User: A binder has to pay for stripping water from polar and charged groups while fitting closely against the greasy ones. How does that problem look on this bacterial 4-fold beta flower domain-containing protein, with a nanobody as the binder?

The target sequence: MSQDFYDRSGTPIAYTEDGVHVFTFSGQPVGYFHDESLYSYVGKHLGRIANGLIRDNRGQVVFFSSDAVGGPMKPMRQLTPLKGLKRLMPLKSMRQLPPMRPMLANSWSQLSGQQLFF

The starting nanobody: EVQLLESGGGEVQPGGSLRLSCAASGFTIYDYAMSWYRQAPGKQREWVSHIYVDGDTAYAESVKGRFTISRDNAKNTLYLQMSSLRAEDTAVYYCARIDLNPYGITYVWGQGTLVTVKP

Computed backbone of the complex, before any changes:
Amino acid sequence: MSQDFYDRSGTPIAYTEDGVHVFTFSGQPVGYFHDESLYSYVGKHLGRIANGLIRDNRGQVVFFSSDAVGGPMKPMRQLTPLKGLKRLMPLKSMRQLPPMRPMLANSWSQLSGQQLFF
Amino acid sequence: EVQLLESGGGEVQPGGSLRLSCAASGFTIYDYAMSWYRQAPGKQREWVSHIYVDGDTAYAESVKGRFTISRDNAKNTLYLQMSSLRAEDTAVYYCARIDLNPYGITYVWGQGTLVTVKP
Repeated sequence: MSQDFYDRSGTPIAYTEDGVHVFTFSGQPVGYFHDESLYSYVGKHLGRIANGLIRDNRGQVVFFSSDAVGGPMKPMRQLTPLKGLKRLMPLKSMRQLPPMRPMLANSWSQLSGQQLFF
Repeated sequence: EVQLLESGGGEVQPGGSLRLSCAASGFTIYDYAMSWYRQAPGKQREWVSHIYVDGDTAYAESVKGRFTISRDNAKNTLYLQMSSLRAEDTAVYYCARIDLNPYGITYVWGQGTLVTVKP
């Protein structure tokens, strides 16, 4: 289940090839999905994915994919770069409990794309 | 020019405490995610702790409950408070600024400060 993730400027920031593990295009492992939730490798709950949108814990959109439905008005997607060699994924730490589901906003997050992960 | 300068390392007995400092210049520390790493002799550099842009923190399992990362905007300085130190904590400790770009991350490293926990 391959997806590329674009920020509010249409810049490709991250991708998944197996629908679980998320990398930057340089090959840096940054997070993974568990159920509908996105986690860092240290177990921080980062947000949720639904309908081709990754939203932060306030319900605001950080990323969209090519098949996104709903959310804010989306820019033209820039070309994706060649994928760099994937770095070794860290061991997954114990996950935070998912926070209460937020009201889903039609607005972009204040986080820049990669700030979701760091 | 961006610089990170670690200090506070030294020799300590097992069970002791040290506070490491990382003075930042050329940028505002609150605008970036920051980390501590360490490298023991003959080992690869390993992650120790992270503070996110939003202020949330994370720790390697080996240091949880013993180390605390923090930052002080007025002094533009990152800290690592270390307690209950063990011999395996002996290493050169580095602070790092996390630089985000569209295709990945890079690091700005300090020079390191040596922590020695005597057996």

Expert: The site mixes hydrophobic, polar and charged side chains across loops, strands and a helical stretch, so the nanobody's binding loops, the CDRs, have both shape and chemistry to match. All structures and outcomes here come from computation, not from experiment. Numbering runs sequentially along each chain rather than by an antibody scheme. Each mutant is compared with the parent sequence, meaning the best design up to that point.

User: The starting nanobody has no reliably modelled pose, so P102 in its CDR3 has no contacts to describe. Would P102Q be expected to make binding worse or better?

Expert: Far better, by prediction. The complex now takes a definite pose, with Q102 resting against the target's T11 and P12. Proline restricts the backbone, so replacing it plausibly lets CDR3 adopt a shape that fits. This mutant becomes the parent sequence.

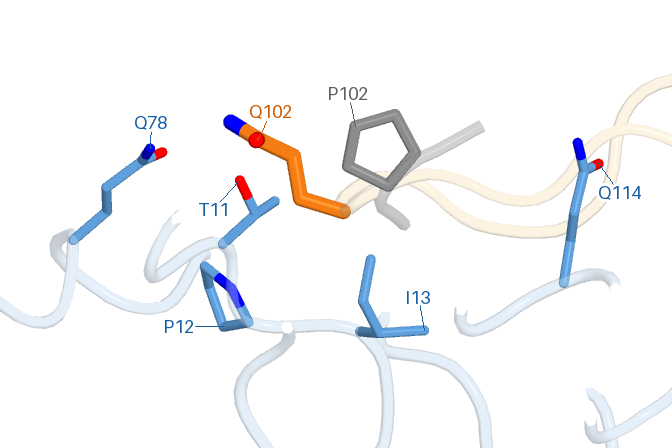
P102Q near target T11, P12 and I13, with the old side chain gray, the new one orange and target residues blue. Throughout, dashed lines are the polar contacts of just the one model drawn; a bond that most other predictions lack is treated as absent in the text.

User: In CDR2, D54 forms a salt bridge with the target's K44. Is predicted binding up, down or flat after D54N?

Expert: Down. N54 only grazes K44, and the binder's Y52 loses its hydrogen bond to target S40. Asparagine is close to aspartate in shape but neutral, which points to the missing charge as the cause. D54 stays.

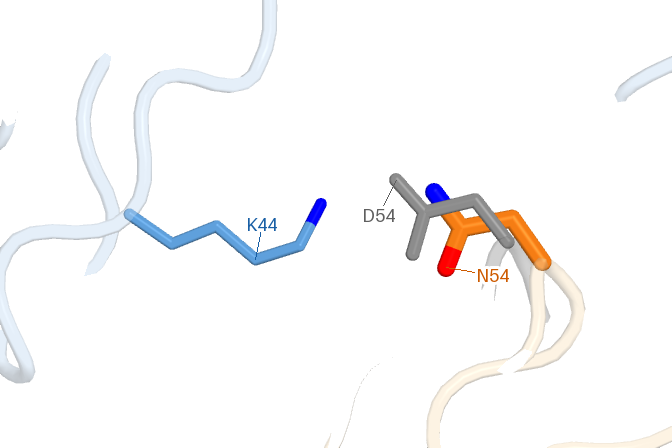
D54N beside target K44.

User: Y52, also in CDR2, makes that hydrogen bond to S40 and lies against target K44 and F118. Is Y52F an upgrade over the parent sequence?

Expert: Yes, it's a predicted upgrade, and it is kept. F52 gives up the hydrogen bond but holds on to K44 and F118 and adds target V42. The binder's Y103 also gains a backbone hydrogen bond to target S26. Without its hydroxyl, the ring probably settles more comfortably among nonpolar neighbours.

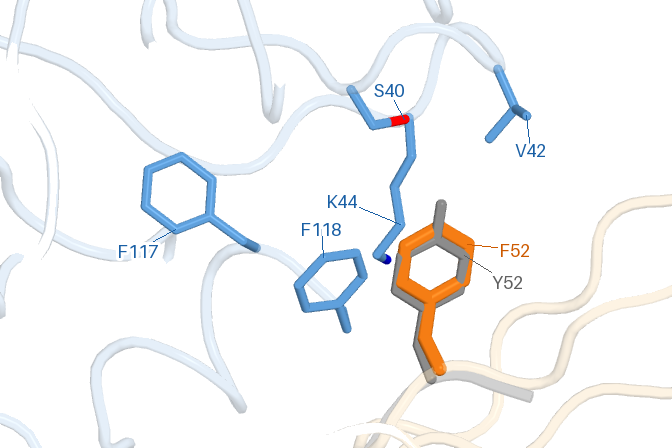
Y52F among target S40, V42, K44 and F118.

User: D99 in CDR3 just brushes the target's Q114. Hypothetically, would D99W make the nanobody bind worse or better?

Expert: Worse, as modelled. The tryptophan does lean on Q114, but the binder's Q102 loses contact with target P12. The bulky ring may gain its contact by displacing the rest of the loop, so D99 remains.

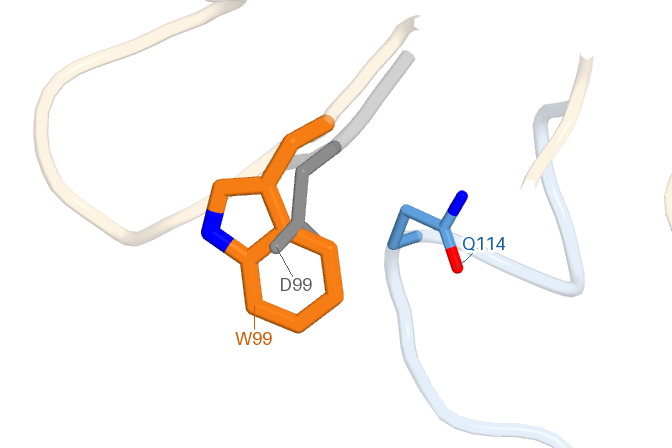
D99W next to target Q114.

User: The binder's Q102 currently touches target T11, P12 and P81. Up, down or flat after Q102F?

Expert: Predicted binding is sharply down. F102 retains only T11. The binder's N101 gains a backbone hydrogen bond to target Q114, but its D31 loses one to target Q115, and its H50 and L100 come away from target F118 and I13 respectively. Such scattered losses suggest that a rigid aromatic ring here shifts the whole nanobody. Q102 stays.

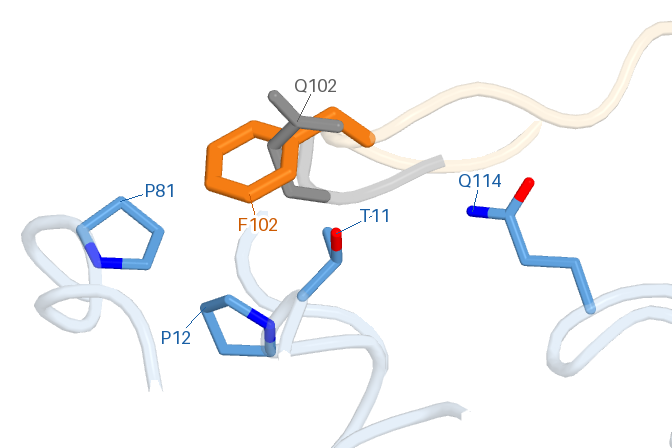
Q102F with target T11, P12, P81 and Q114.

User: A33 in CDR1 sits against the target's F118. Does A33D improve on the parent sequence?

Expert: No, it's a large predicted downgrade, and the mutant can no longer be placed on the target with confidence. A likely reason is the cost of burying a carboxylate beside a phenyl ring with no countercharge. The swap is dropped.

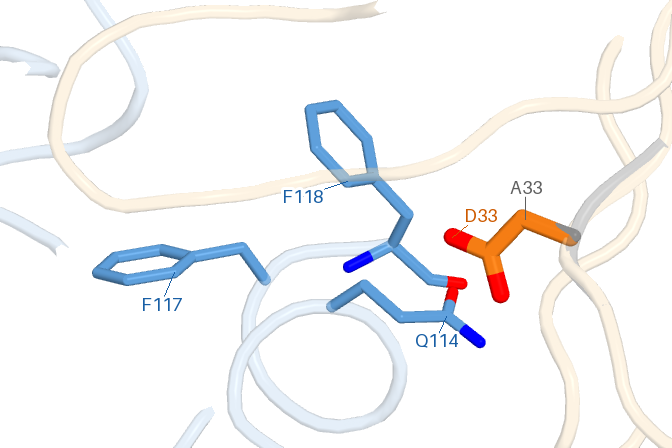
A33D laid onto the parent's pose, near target Q114, F117 and F118.

User: H50 in CDR2 also contacts target F118. Would H50Y leave binding worse or better?

Expert: Worse, the prediction says. Although tyrosine is larger, it makes only glancing contact with F118. There may be too little room for it to lie well against that ring. The parent sequence is unchanged.

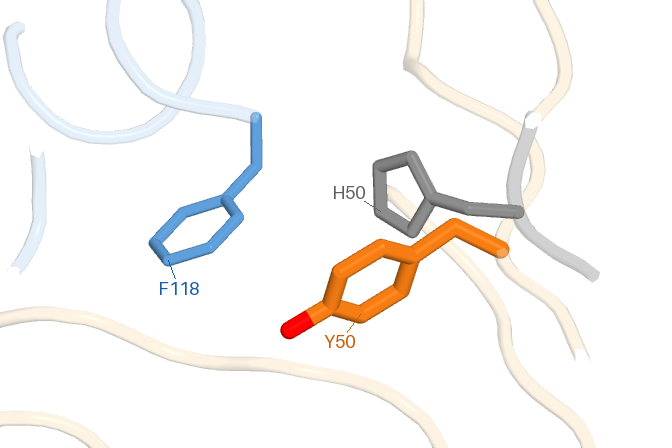
H50Y beside target F118.

User: Back at the binder's A33, against target F118, does A33S send binding up, down or nowhere?

Expert: Computed binding is flat. S33 still touches F118 and adds a hydrogen bond to its backbone. Elsewhere, binder I105 gains contact with target T24 while binder H50 loses F118. A small neutral side chain seems to fit, with the new bond perhaps just repaying the cost of dehydrating the hydroxyl. A33 is retained.

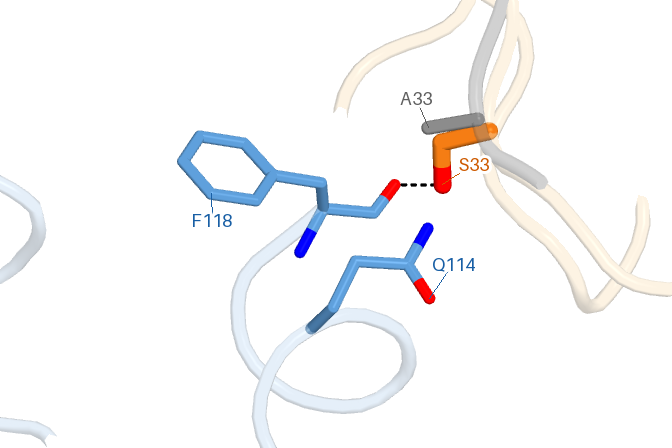
A33S with target Q114 and F118.

User: A58 in CDR2 rests on the target's V42. Is A58V an upgrade?

Expert: No, it's a modelled downgrade. V58 still meets V42 but finds no new partner, and binder H50 loses contact with target F118. The branched side chain may act as a wedge where a methyl group already fills the space. A58 stays.

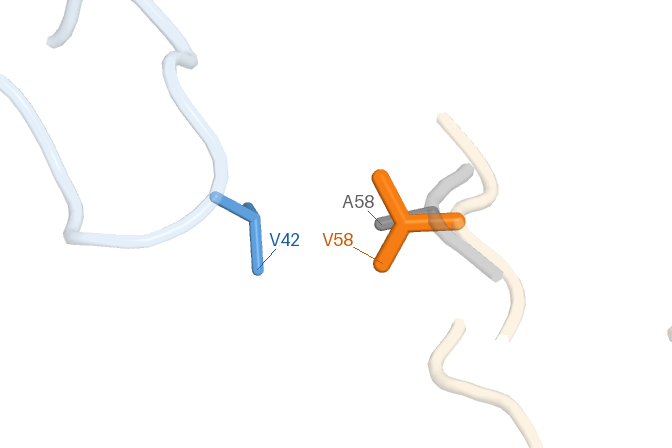
A58V next to target V42.

User: The binder's D54 still pairs with target K44. Would D54F make for a worse binder or a better one?

Expert: Far worse, by prediction. F54 reaches target L111, but the salt bridge is gone. Both asparagine and phenylalanine remove the charge and both fare worse, which suggests that a hydrophobic contact cannot stand in for this ion pair. D54 is kept.

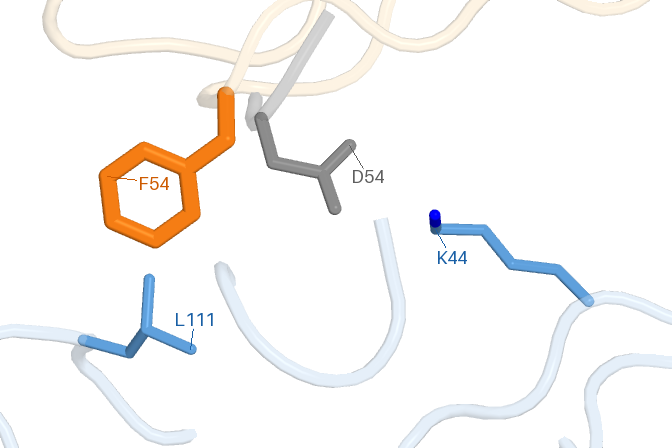
D54F with target K44 and L111.

User: And the binder's H50, against target F118 in the parent sequence: up, down or flat after H50V?

Expert: Up, in the prediction, even though V50 has no consistent contact with the target. The gains lie elsewhere: binder Y32 meets target Q114, binder L100 makes a backbone hydrogen bond to that same residue, and binder I105 takes over from L100 at target T24. Since the larger tyrosine does worse, a compact side chain here probably gives neighbouring loops room to settle. H50V is carried forward.

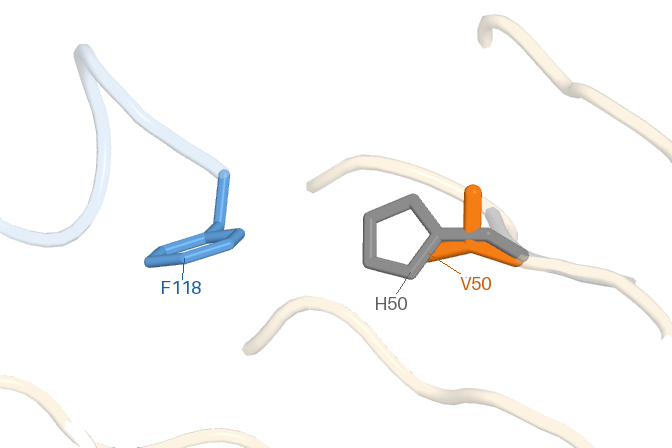
H50V near target F118.

User: V53 in CDR2 touches target Q115 and F118, and its backbone hydrogen-bonds to the backbone of F118. Is V53W a step up from this parent sequence?

Expert: Yes, it's a computed upgrade. W53 preserves those interactions, extends to target L111 and adds a hydrogen bond to the backbone of Q115. Tryptophan offers both a broad nonpolar face and an NH donor, which likely suits a greasy patch edged by backbone carbonyls. The swap joins the parent sequence.

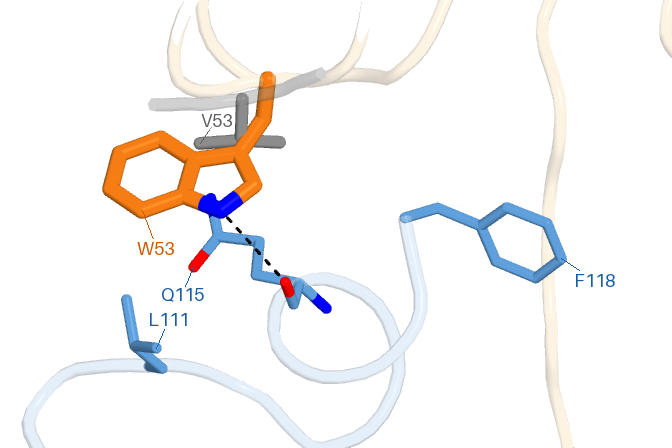
V53W among target L111, Q115 and F118.

User: D31 in CDR1 makes a backbone hydrogen bond to the target's Q115. Would D31H be expected to weaken binding or strengthen it?

Expert: Neither, as predicted. H31 makes the same bond. An interaction through the main chain need not depend on the side chain, which probably explains the tolerance. The parent sequence keeps D31.

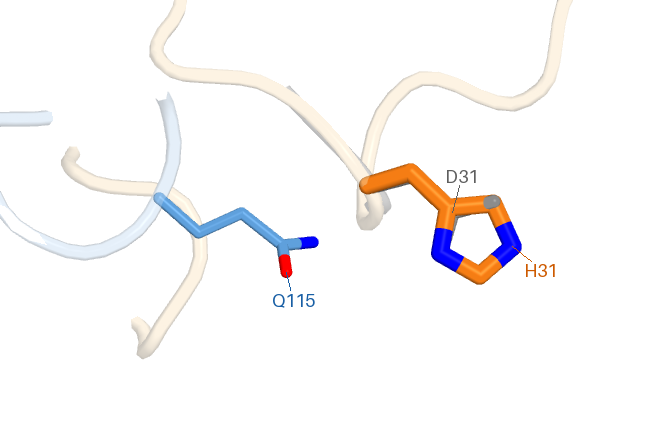
D31H beside target Q115.

User: Its CDR1 neighbour Y32 now only skims target Q114. Is binding up, down or flat with Y32I?

Expert: Flat, in the model. I32 is just as marginal against Q114, and a new backbone hydrogen bond from binder I98 to that residue brings no clear benefit. The side chain at 32 appears to contribute little, and Y32 stays.

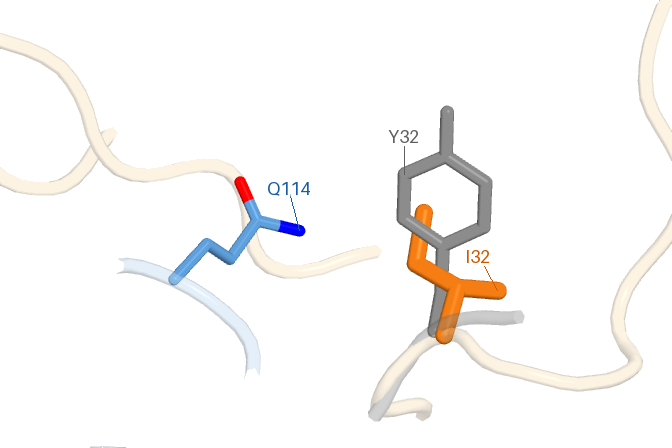
Y32I near target Q114.

User: I98 in CDR3 presses on the target's F118. Is I98F an upgrade?

Expert: No, it's a large predicted downgrade. F98 still contacts F118 and makes a backbone hydrogen bond to target Q114, but binder L100 loses target F117. The ring may crowd the space around F118 and push L100 out of position, though the contacts alone hardly explain so large a drop. The swap is dropped.

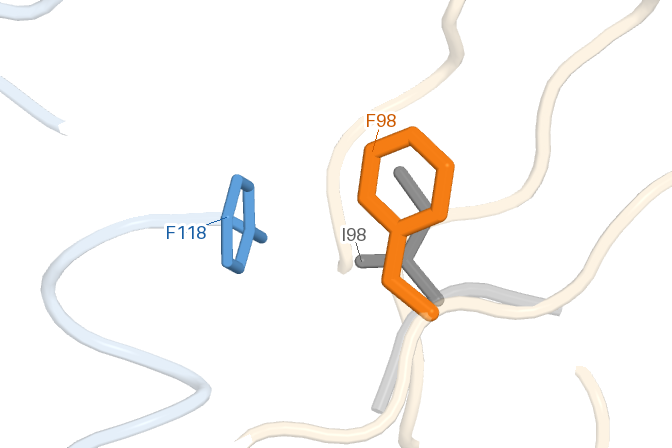
I98F next to target F118.

User: With that same isoleucine against target F118, would I98K make binding worse or better?

Expert: Worse, by prediction. K98 still lies along F118 and binder Y103 gains a backbone hydrogen bond to target S26, but binder W53 loses its packing against F118. Lysine's flexible stem may partly imitate isoleucine while its charge sits poorly in nonpolar surroundings. I98 remains.

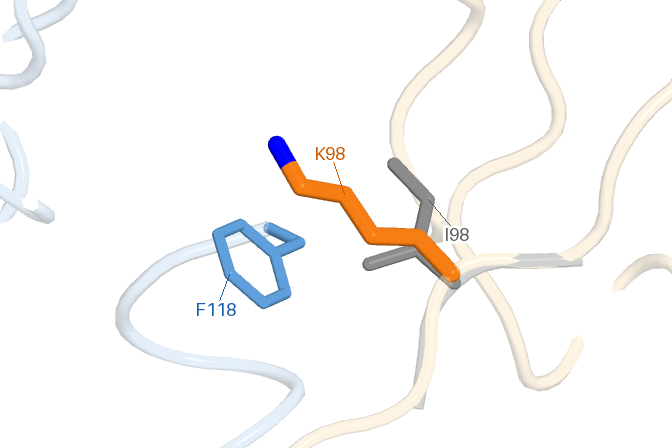
I98K beside target F118.

User: I105 in CDR3 nestles among target T24, Q28, V30 and F118, with a backbone hydrogen bond to Q28. Up, down or flat after I105H?

Expert: Far down in predicted binding, with no dependable pose from which to read new contacts. Isoleucine presumably fills a hollow that the flat, more polar histidine cannot match. I105 is kept.

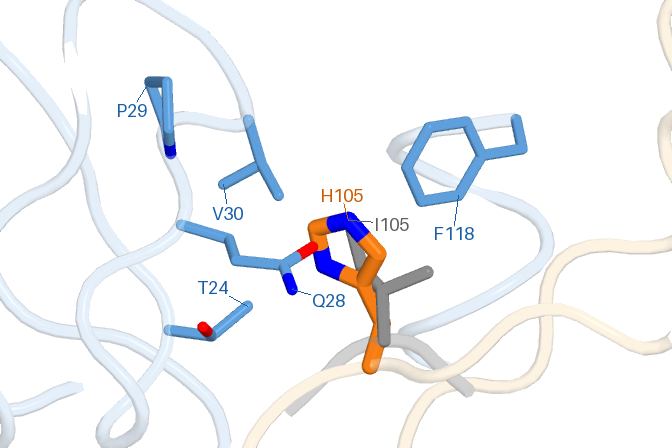
I105H with target T24, Q28, V30 and F118.

User: The binder's Q102 lies against target T11 and P12 in the parent sequence. Is Q102L an upgrade?

Expert: No, it's predicted to be a sideways move. L102 trades those contacts for target P81, and binder Y103 gains a backbone hydrogen bond to target S26. Given how poorly proline and phenylalanine fare, this position seems to need moderate size and flexibility more than an amide. Q102 stays.

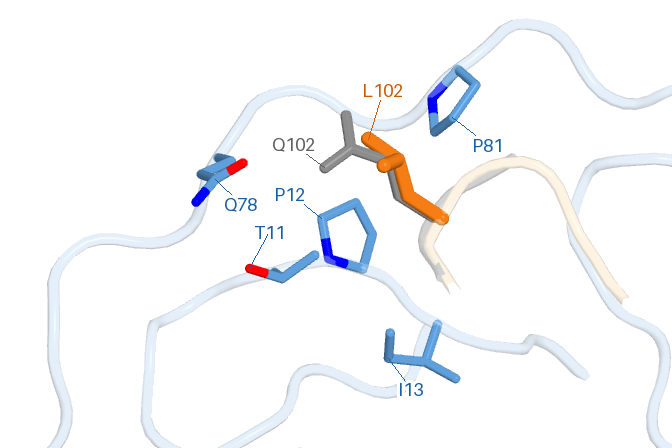
Q102L near target T11, P12 and P81.

User: Which design comes out best overall?

Expert: The one carrying H50V/Y52F/V53W/P102Q. It has a confidently modelled interface and is predicted to bind far better than the start.

Its sequence: EVQLLESGGGEVQPGGSLRLSCAASGFTIYDYAMSWYRQAPGKQREWVSVIFWDGDTAYAESVKGRFTISRDNAKNTLYLQMSSLRAEDTAVYYCARIDLNQYGITYVWGQGTLVTVKP

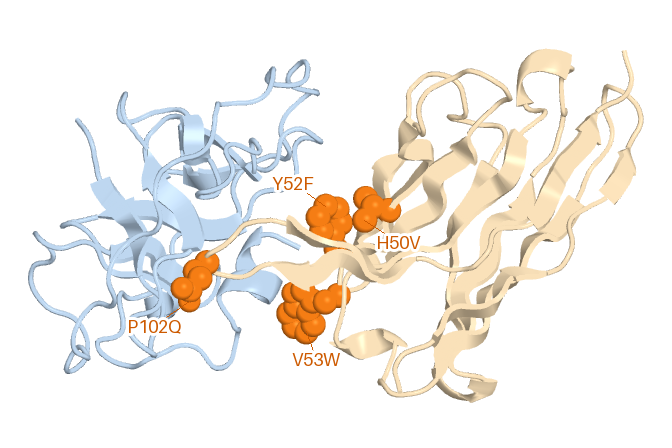
The whole final complex, with the target pale blue, the binder pale orange and the side chains that differ from the start as orange spheres.

User: What does this target want from a binder?

Expert: The predictions favor a close-fitting nonpolar cradle around the target's F118, built from binder A33, F52, W53, I98, L100 and I105. That means a small neutral residue at 33, phenylalanine over tyrosine at 52, tryptophan at 53 and isoleucine at 98 and 105. L100 also reaches target I13, Q114 and F117, though no swap tests it. Beside this cluster, they favor a negative charge at binder position 54, which joins the untested D56 in pairing with target K44.

Elsewhere on the binder, they favor a compact side chain at 50, alanine over valine at 58, and a flexible, medium-sized residue such as glutamine or leucine at 102. Positions 31 and 32 tolerate the swaps tried.

They disfavor charge at 33 or 98, histidine at 105, loss of the carboxylate at 54, proline at 102, and bulky aromatics at 50, 98, 99 or 102. Added bulk is predicted to pay at 53, where it makes new contacts while leaving the existing ones intact.